User: The target is the HTH hxlR-type domain-containing protein from Methanobacteriaceae: MSNKKCPARQVETLIKVITKRWNLQILYDMFNGKRHFNEFKENKPDLLNKTLSRCLHELESNYLIIKKINSNDEKDTEYILTENGRLLNRVIYDLMVYSMEIDKNNEYFTEEYKKIMKKQAKITLNIE

The starting nanobody, numbered sequentially along its chain, is: QVQLVESGGGLVQAGGSLRLSCAASGITSSIYSMGWYRQAPGKERELVAGIFVRTGYKYYADSVKGRFTISRDNAKNTVYLQMNSLKPEDTAVYYCAAVTFTGRLRFYWGQGTQVTVSS

Predicted structure:
């Protein structure tokens, strides 16, 4: 459907995928080192198994993650960021920074917190 | 829906110790950080201590460094603030705070617990 010669259309497709309710949170969890199906459900009681399966399939279909079945043991299934998925680290970082900067009256986002947050976010997201 | 409940505040003499607890419930997304802020009468709310969930990195305001220790119980979404060598200047309402990420940062405060340090 999308024309590979039109980079703007590829970006539009990606934006639609990552703005869905769970997809960016799942990608963020992968940056935090989560790899197994049940790990993505932690602290997400509203995330049903069927929904999570659908989200993971969508992320894989868009080349952001791969499903890895280690050996012949389906219990040892991992979901891993691709090179394309890892490139979202700067997008996620900038969303975090933007969230703080636009929330001008939030007493939580002191200048001291923002400096610490940016450093920790770069570590988590593997940004140099 | 998200609730942060502080406990452990109270009245203590200078040089004494208190341990604050904060339990988070109703969390529906990944927790990015948890921490403690305080507000004394007539002053702005200020950072005291916090912890980043992924890295375990802990941070403290200069005024409490060496006296306060933050820790977290991952299994219960609970953070603790051990406050030692308390001073009258530590008198404030102490607020638990949490940050989650859902595609943007979301921020939550507790109701606060009073800490009063008498000389």
């Amino acid at each position: 459907m999308s024309n590979k010669k039109c980079p703007a259309r590829q970006v539009e497709t990606l934006i639609k995928v990552i703005t869905k309710r769970w997809n960016l949170q799942i990608l963020y969890d992968m940056f935090n080192g989560k790899r197994h199906f049940n790990e993505f459900k932690e602290n997400k009681p509203d995330l049903l198994n069927k929904t999570l399966s659908r989200c993971l399939h969508e992320l894989e279909s868009n080349y952001l993650i791969i499903k890895k079945i280690n050996s012949n043991d389906e219990k040892d299934t991992e979901y891993i960021l691709t090179e394309n998925g890892r490139l979202l680290n700067r997008v996620i970082y900038d969303l975090m920074v933007y969230s703080m900067e636009i929330d001008k009256n939030n007493e939580y986002f002191t200048e001291e917190y923002k400096k610490i947050m940016k450093k920790q976010a770069k570590i988590t997201l593997n940004i140099e | 829906q998200v609730q942060l409940v502080e406990s452990g505040g109270g009245l203590v003499q200078a040089g004494g110790s208190l341990r604050l607890s904060c339990a988070a419930s109703g969390i529906t997304s990944s927790i990015y950080s948890m921490g403690w802020y305080r507000q004394a009468p007539g002053k702005e709310r200020e950072l005291v201590a916090g912890i980043f969930v992924r890295t375990g990195y802990k941070y403290y305001a200069d005024s409490v460094k060496g006296r306060f220790t933050i820790s977290r119980d991952n299994a219960k979404n609970t953070v603790y603030l051990q406050m030692n060598s308390l001073k009258p200047e530590d008198t404030a309402v102490y607020y638990c705070a949490a940050v989650t990420f859902t595609g943007r940062l979301r921020f939550y405060w507790g109701q606060g617990t009073q800490v009063t340090v008498s000389s």

Expert: Every structure and binding effect discussed here is predicted by computation rather than measured.

User: What does G to S at position 35 do?

Expert: G35, in CDR1, only grazes target Y108. The mutation is predicted to be tolerated, and the starting design stays the current lead. Serine rests against Y108 and hydrogen-bonds to it, for no apparent net gain.

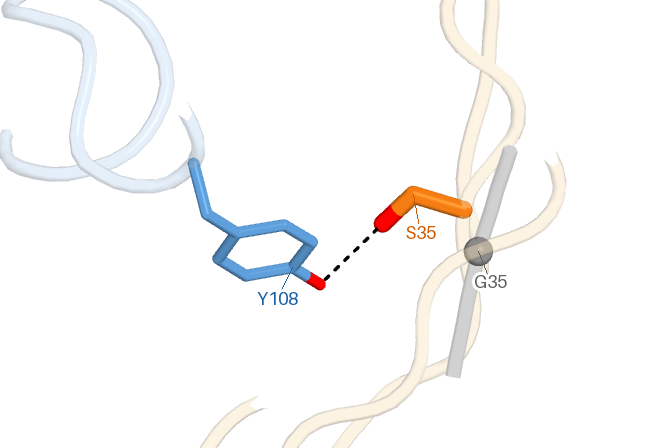
G to S at position 35 beside target Y108, with the old side chain gray, the new one orange and the target blue. Each close-up shows one of several predicted models, with close polar atoms joined by dashes; the text goes by what most predictions agree on, which may be fewer bonds.

User: And S to R at position 29?

Expert: S29, in CDR1, pairs its backbone with that of target N43. The modelled interaction gets weaker. Arginine keeps a backbone bond to N43, but binder Y32 and F101 lose hydrophobic contacts, including those with target M96. The larger side chain may shift how the nanobody sits.

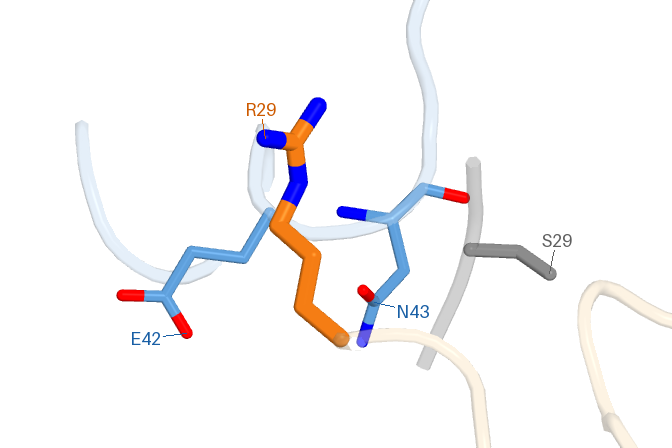
S to R at position 29 near target E42 and N43, with the old binder overlaid on the new pose.

User: What about T to Q at position 28?

Expert: This CDR1 threonine skims target W22, Q25 and the loop from N43 to D46. The mutation is predicted to stabilize the complex, and this mutant becomes the current lead. Glutamine lies against target P45 and D46 and hydrogen-bonds to the D46 backbone, so its extra reach probably helps.

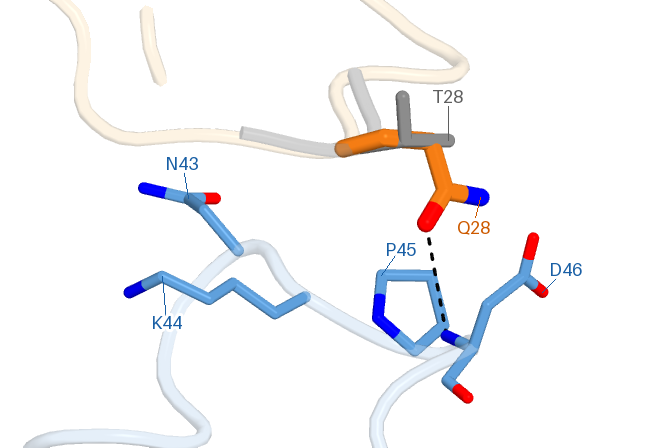
T to Q at position 28 with target N43, K44, P45 and D46.

User: How does F to Y at position 101 fare?

Expert: F101, in CDR3, nestles among target L24, Y28, I92 and M96. The change is predicted to be damaging. Tyrosine loses L24, and binder Q28 lets go of target D46. A hydroxyl is probably costly to bury in so hydrophobic a patch.

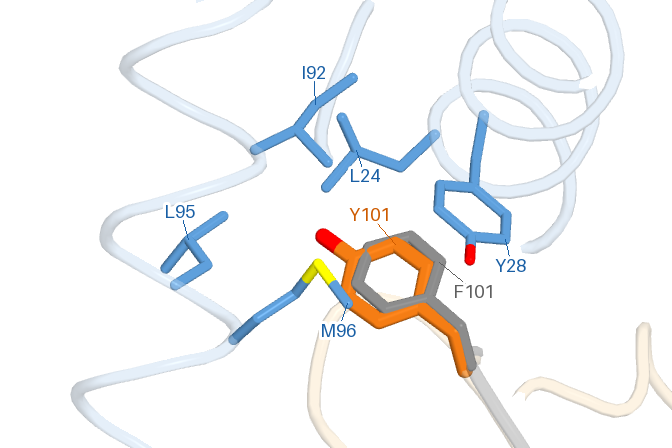
F to Y at position 101 among target L24, Y28, I92, L95 and M96.

User: G to M at position 103?

Expert: G103, in CDR3, brushes target L24 and L95. Methionine is predicted to be harmless, and the current lead stands. It reaches target T19 and L24, so there seems to be room here but little reward for filling it.

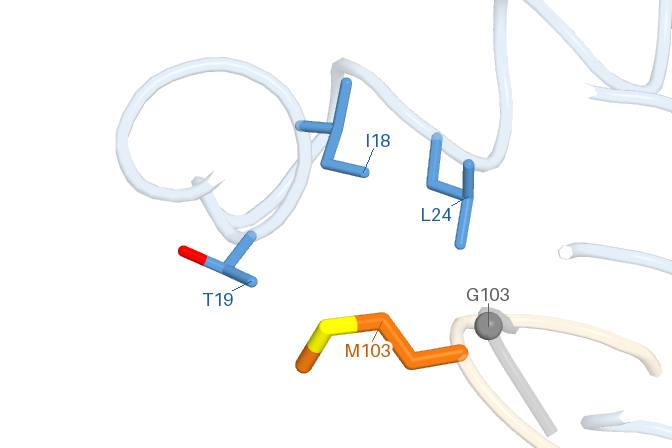
G to M at position 103 with target I18, T19 and L24.

User: What happens with F to Y at position 107?

Expert: F107, in CDR3, leans on target N106. The modelled interaction is essentially unchanged, so the mutation is not kept. Tyrosine hydrogen-bonds to target D103 and N106 and touches Y108 and F109. Those bonds may merely replace bonds to water.

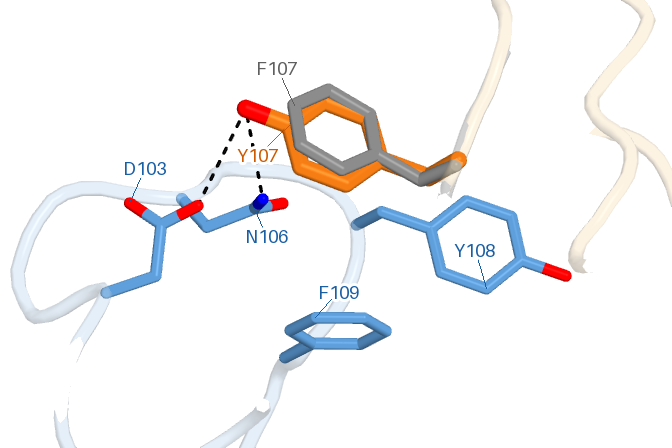
F to Y at position 107 with target D103, N106, Y108 and F109.

User: And T to N at position 102?

Expert: T102, in CDR3, sits against target Q25. The swap is predicted to be neutral and is left behind. Asparagine keeps that contact, suggesting that either small polar residue serves.

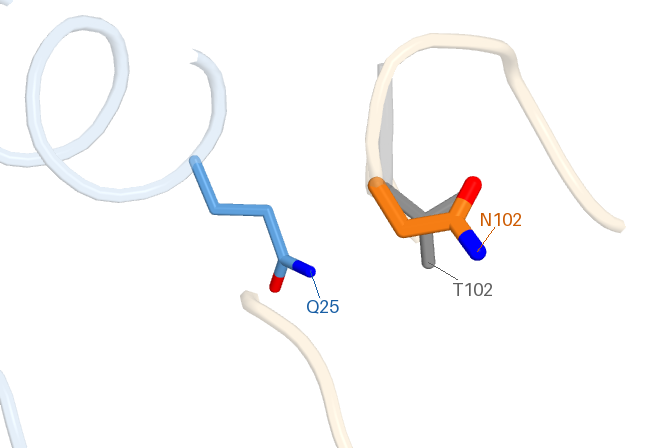
T to N at position 102 beside target Q25.

User: What about L to F at position 105?

Expert: L105, in CDR3, contacts target M96, S99 and M100, with a backbone hydrogen bond to S99. Phenylalanine is predicted to destabilize the complex. It adds target F109 and M117 but loses the bond, while binder I27, F101 and W109 each give up a contact. The ring may be too bulky to seat without displacing its neighbors.

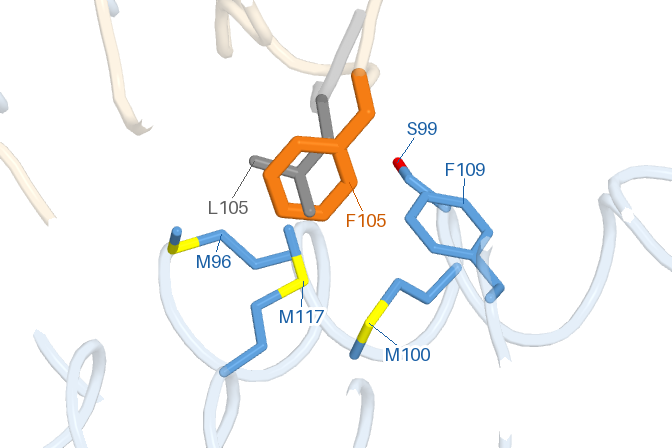
L to F at position 105 with target M96, S99, M100, F109 and M117.

User: How about S to E at position 29?

Expert: The serine's link is its backbone bond to target N43. Glutamate is predicted to be harmful. That bond survives, so the contacts offer no explanation. Since arginine also fares worse, size seems a likelier cause than the sign of the charge.

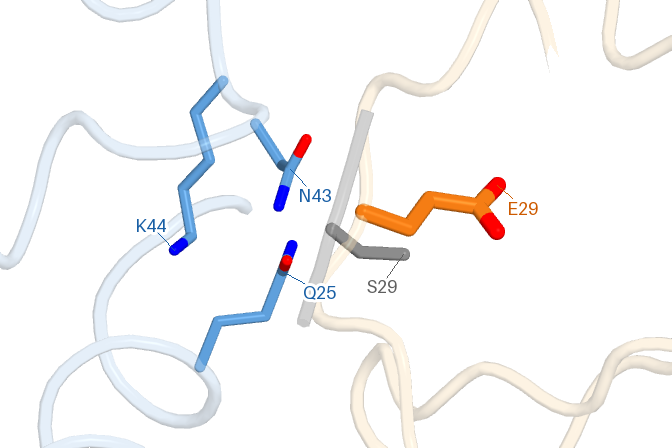
S to E at position 29 near target Q25, N43 and K44.

User: And S to Y at position 29?

Expert: Starting from the same serine bonded to target N43, the modelled interaction weakens. Tyrosine keeps the bond and reaches target Q25, but binder I27 loses target N43, and binder Q28 loses its bond to target D46. Positive, negative and aromatic replacements all fall short, suggesting this position needs to stay small.

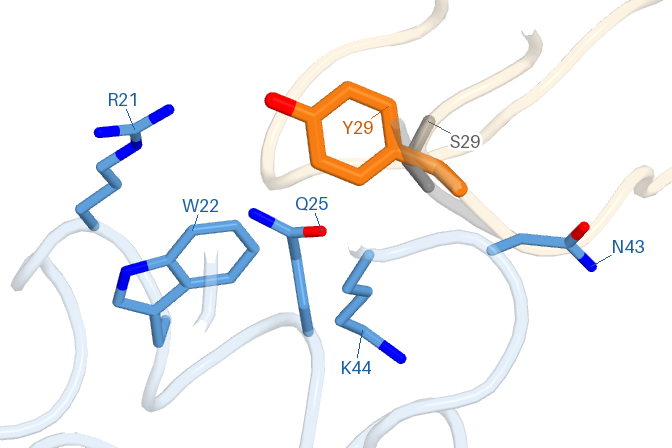
S to Y at position 29 with target R21, W22, Q25, N43 and K44.

User: What does Y to Q at position 32 do?

Expert: Y32, in CDR1, lies against target Y28, M96 and M117 and hydrogen-bonds to the backbones of M117 and A121. The mutation is predicted to be tolerated, without replacing the current lead. Glutamine trades all this for a hydrogen bond to target Y28, and the contacts do not show why that costs so little.

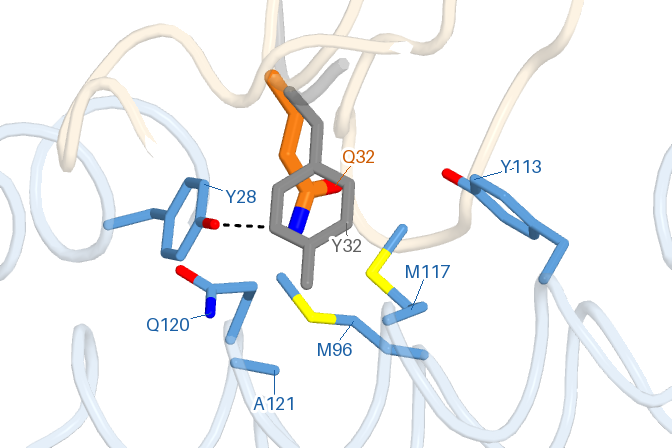
Y to Q at position 32 with target Y28, M96, Y113, M117, Q120 and A121.

User: F to W at position 52?

Expert: F52, in CDR2, covers target Y113, I116, M117 and Q120 along one helix. Tryptophan is predicted to be advantageous and joins Q28 in the current lead. It keeps all but M117, which binder L105 now touches. Binder Y32 gains target A121 and binder F107 gains target F109, though binder Q28 loses target D46 and binder Y59 loses target Y113. The broader ring may fit the helix face better.

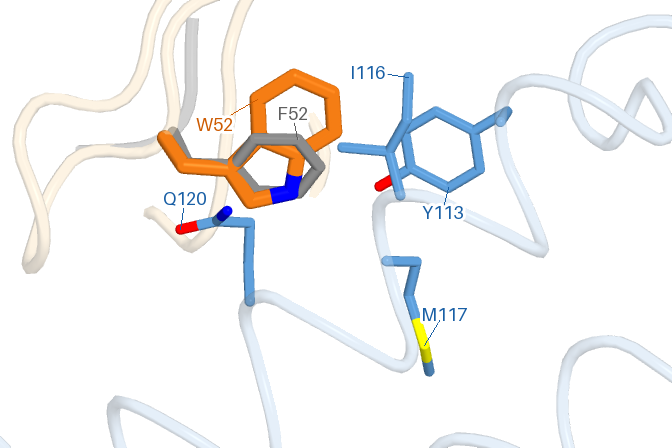
F to W at position 52 against target Y113, I116, M117 and Q120.

User: What about Y to Q at position 59?

Expert: Y59, in CDR2, rests on target E112 and I116. Glutamine is predicted to be damaging. It retains I116 and bonds to the E112 backbone, and binder Q28 regains target D46, but framework L47 loses target Y113. A flexible amide probably covers this helix less well than a ring.

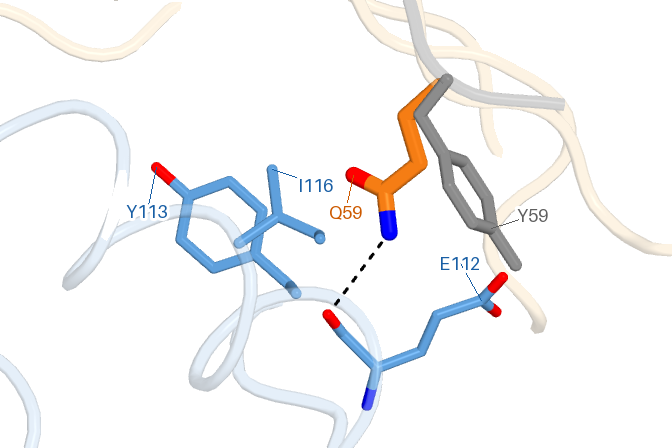
Y to Q at position 59 with target E112, Y113 and I116.

User: And Y to F at position 59?

Expert: Here too the tyrosine starts on target E112 and I116. The modelled interaction holds steady, and the current lead keeps Y59. Phenylalanine makes the same contacts, suggesting that the ring matters and the hydroxyl is dispensable.

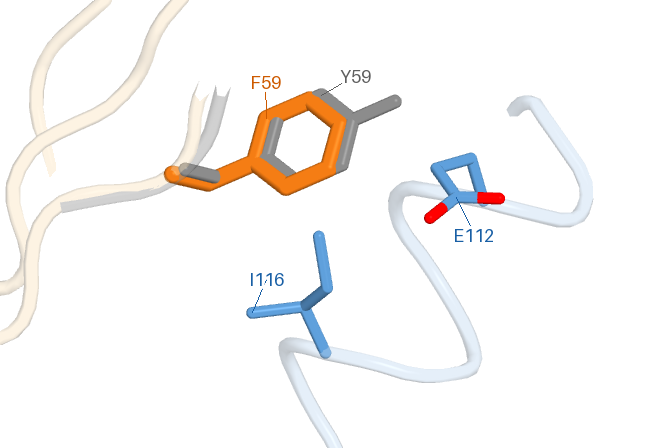
Y to F at position 59 with target E112 and I116.

User: How does R to G at position 104 fare?

Expert: R104, in CDR3, makes only glancing contact with target L95 and S99. The modelled interaction gets stronger, and the mutation is kept. Glycine is just as peripheral, but binder F101 gains target Q25. The contacts explain little, though glycine may let the loop settle more comfortably.

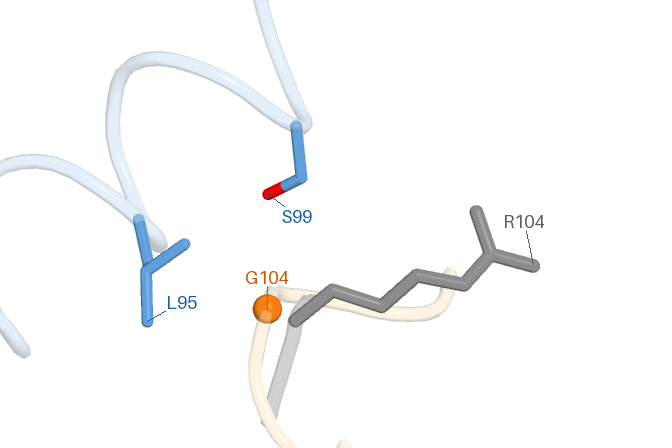
R to G at position 104 near target L95 and S99.

User: Which design comes out best?

Expert: The one combining T to Q at position 28, F to W at position 52 and R to G at position 104. It is predicted to bind far better than the start, with a confidently modelled interface: QVQLVESGGGLVQAGGSLRLSCAASGIQSSIYSMGWYRQAPGKERELVAGIWVRTGYKYYADSVKGRFTISRDNAKNTVYLQMNSLKPEDTAVYYCAAVTFTGGLRFYWGQGTQVTVSS

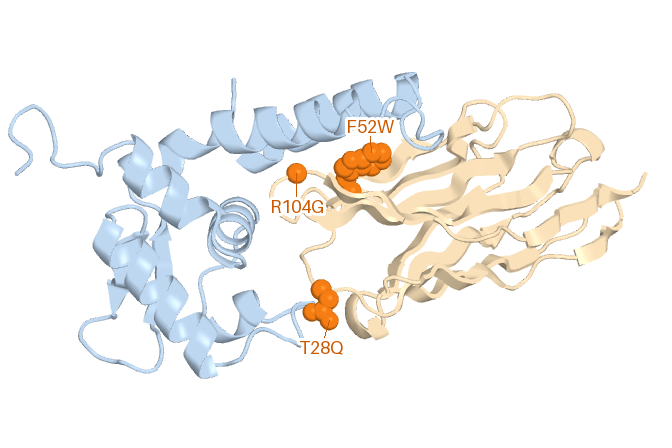
The final complex, with the target pale blue, the binder pale orange and the side chains that differ from the start as orange spheres.

User: So what does this target want from a binder?

Expert: The predictions favor hydrophobic side chains of the right size on its helices. In CDR3, F101 meets target L24, Y28, I92 and M96, while L105 meets target M96 and M100 and bonds to the S99 backbone. Glycine is preferred to arginine at binder position 104. In CDR2, W52 and an aromatic ring at position 59 cover the target helix around I116.

At the target loop containing N43 and P45, the predictions favor glutamine at binder position 28 and a small serine at 29. Binder Y37, V99 and W109 surround target Y108, and binder R45 forms a salt bridge with target E107, though none of these is tested by mutation.

They argue against large side chains at binder position 29, a hydroxyl on the ring at 101, phenylalanine at 105 and losing the ring at 59. Extra contacts at 35, 103 and 107 bring no clear predicted gain.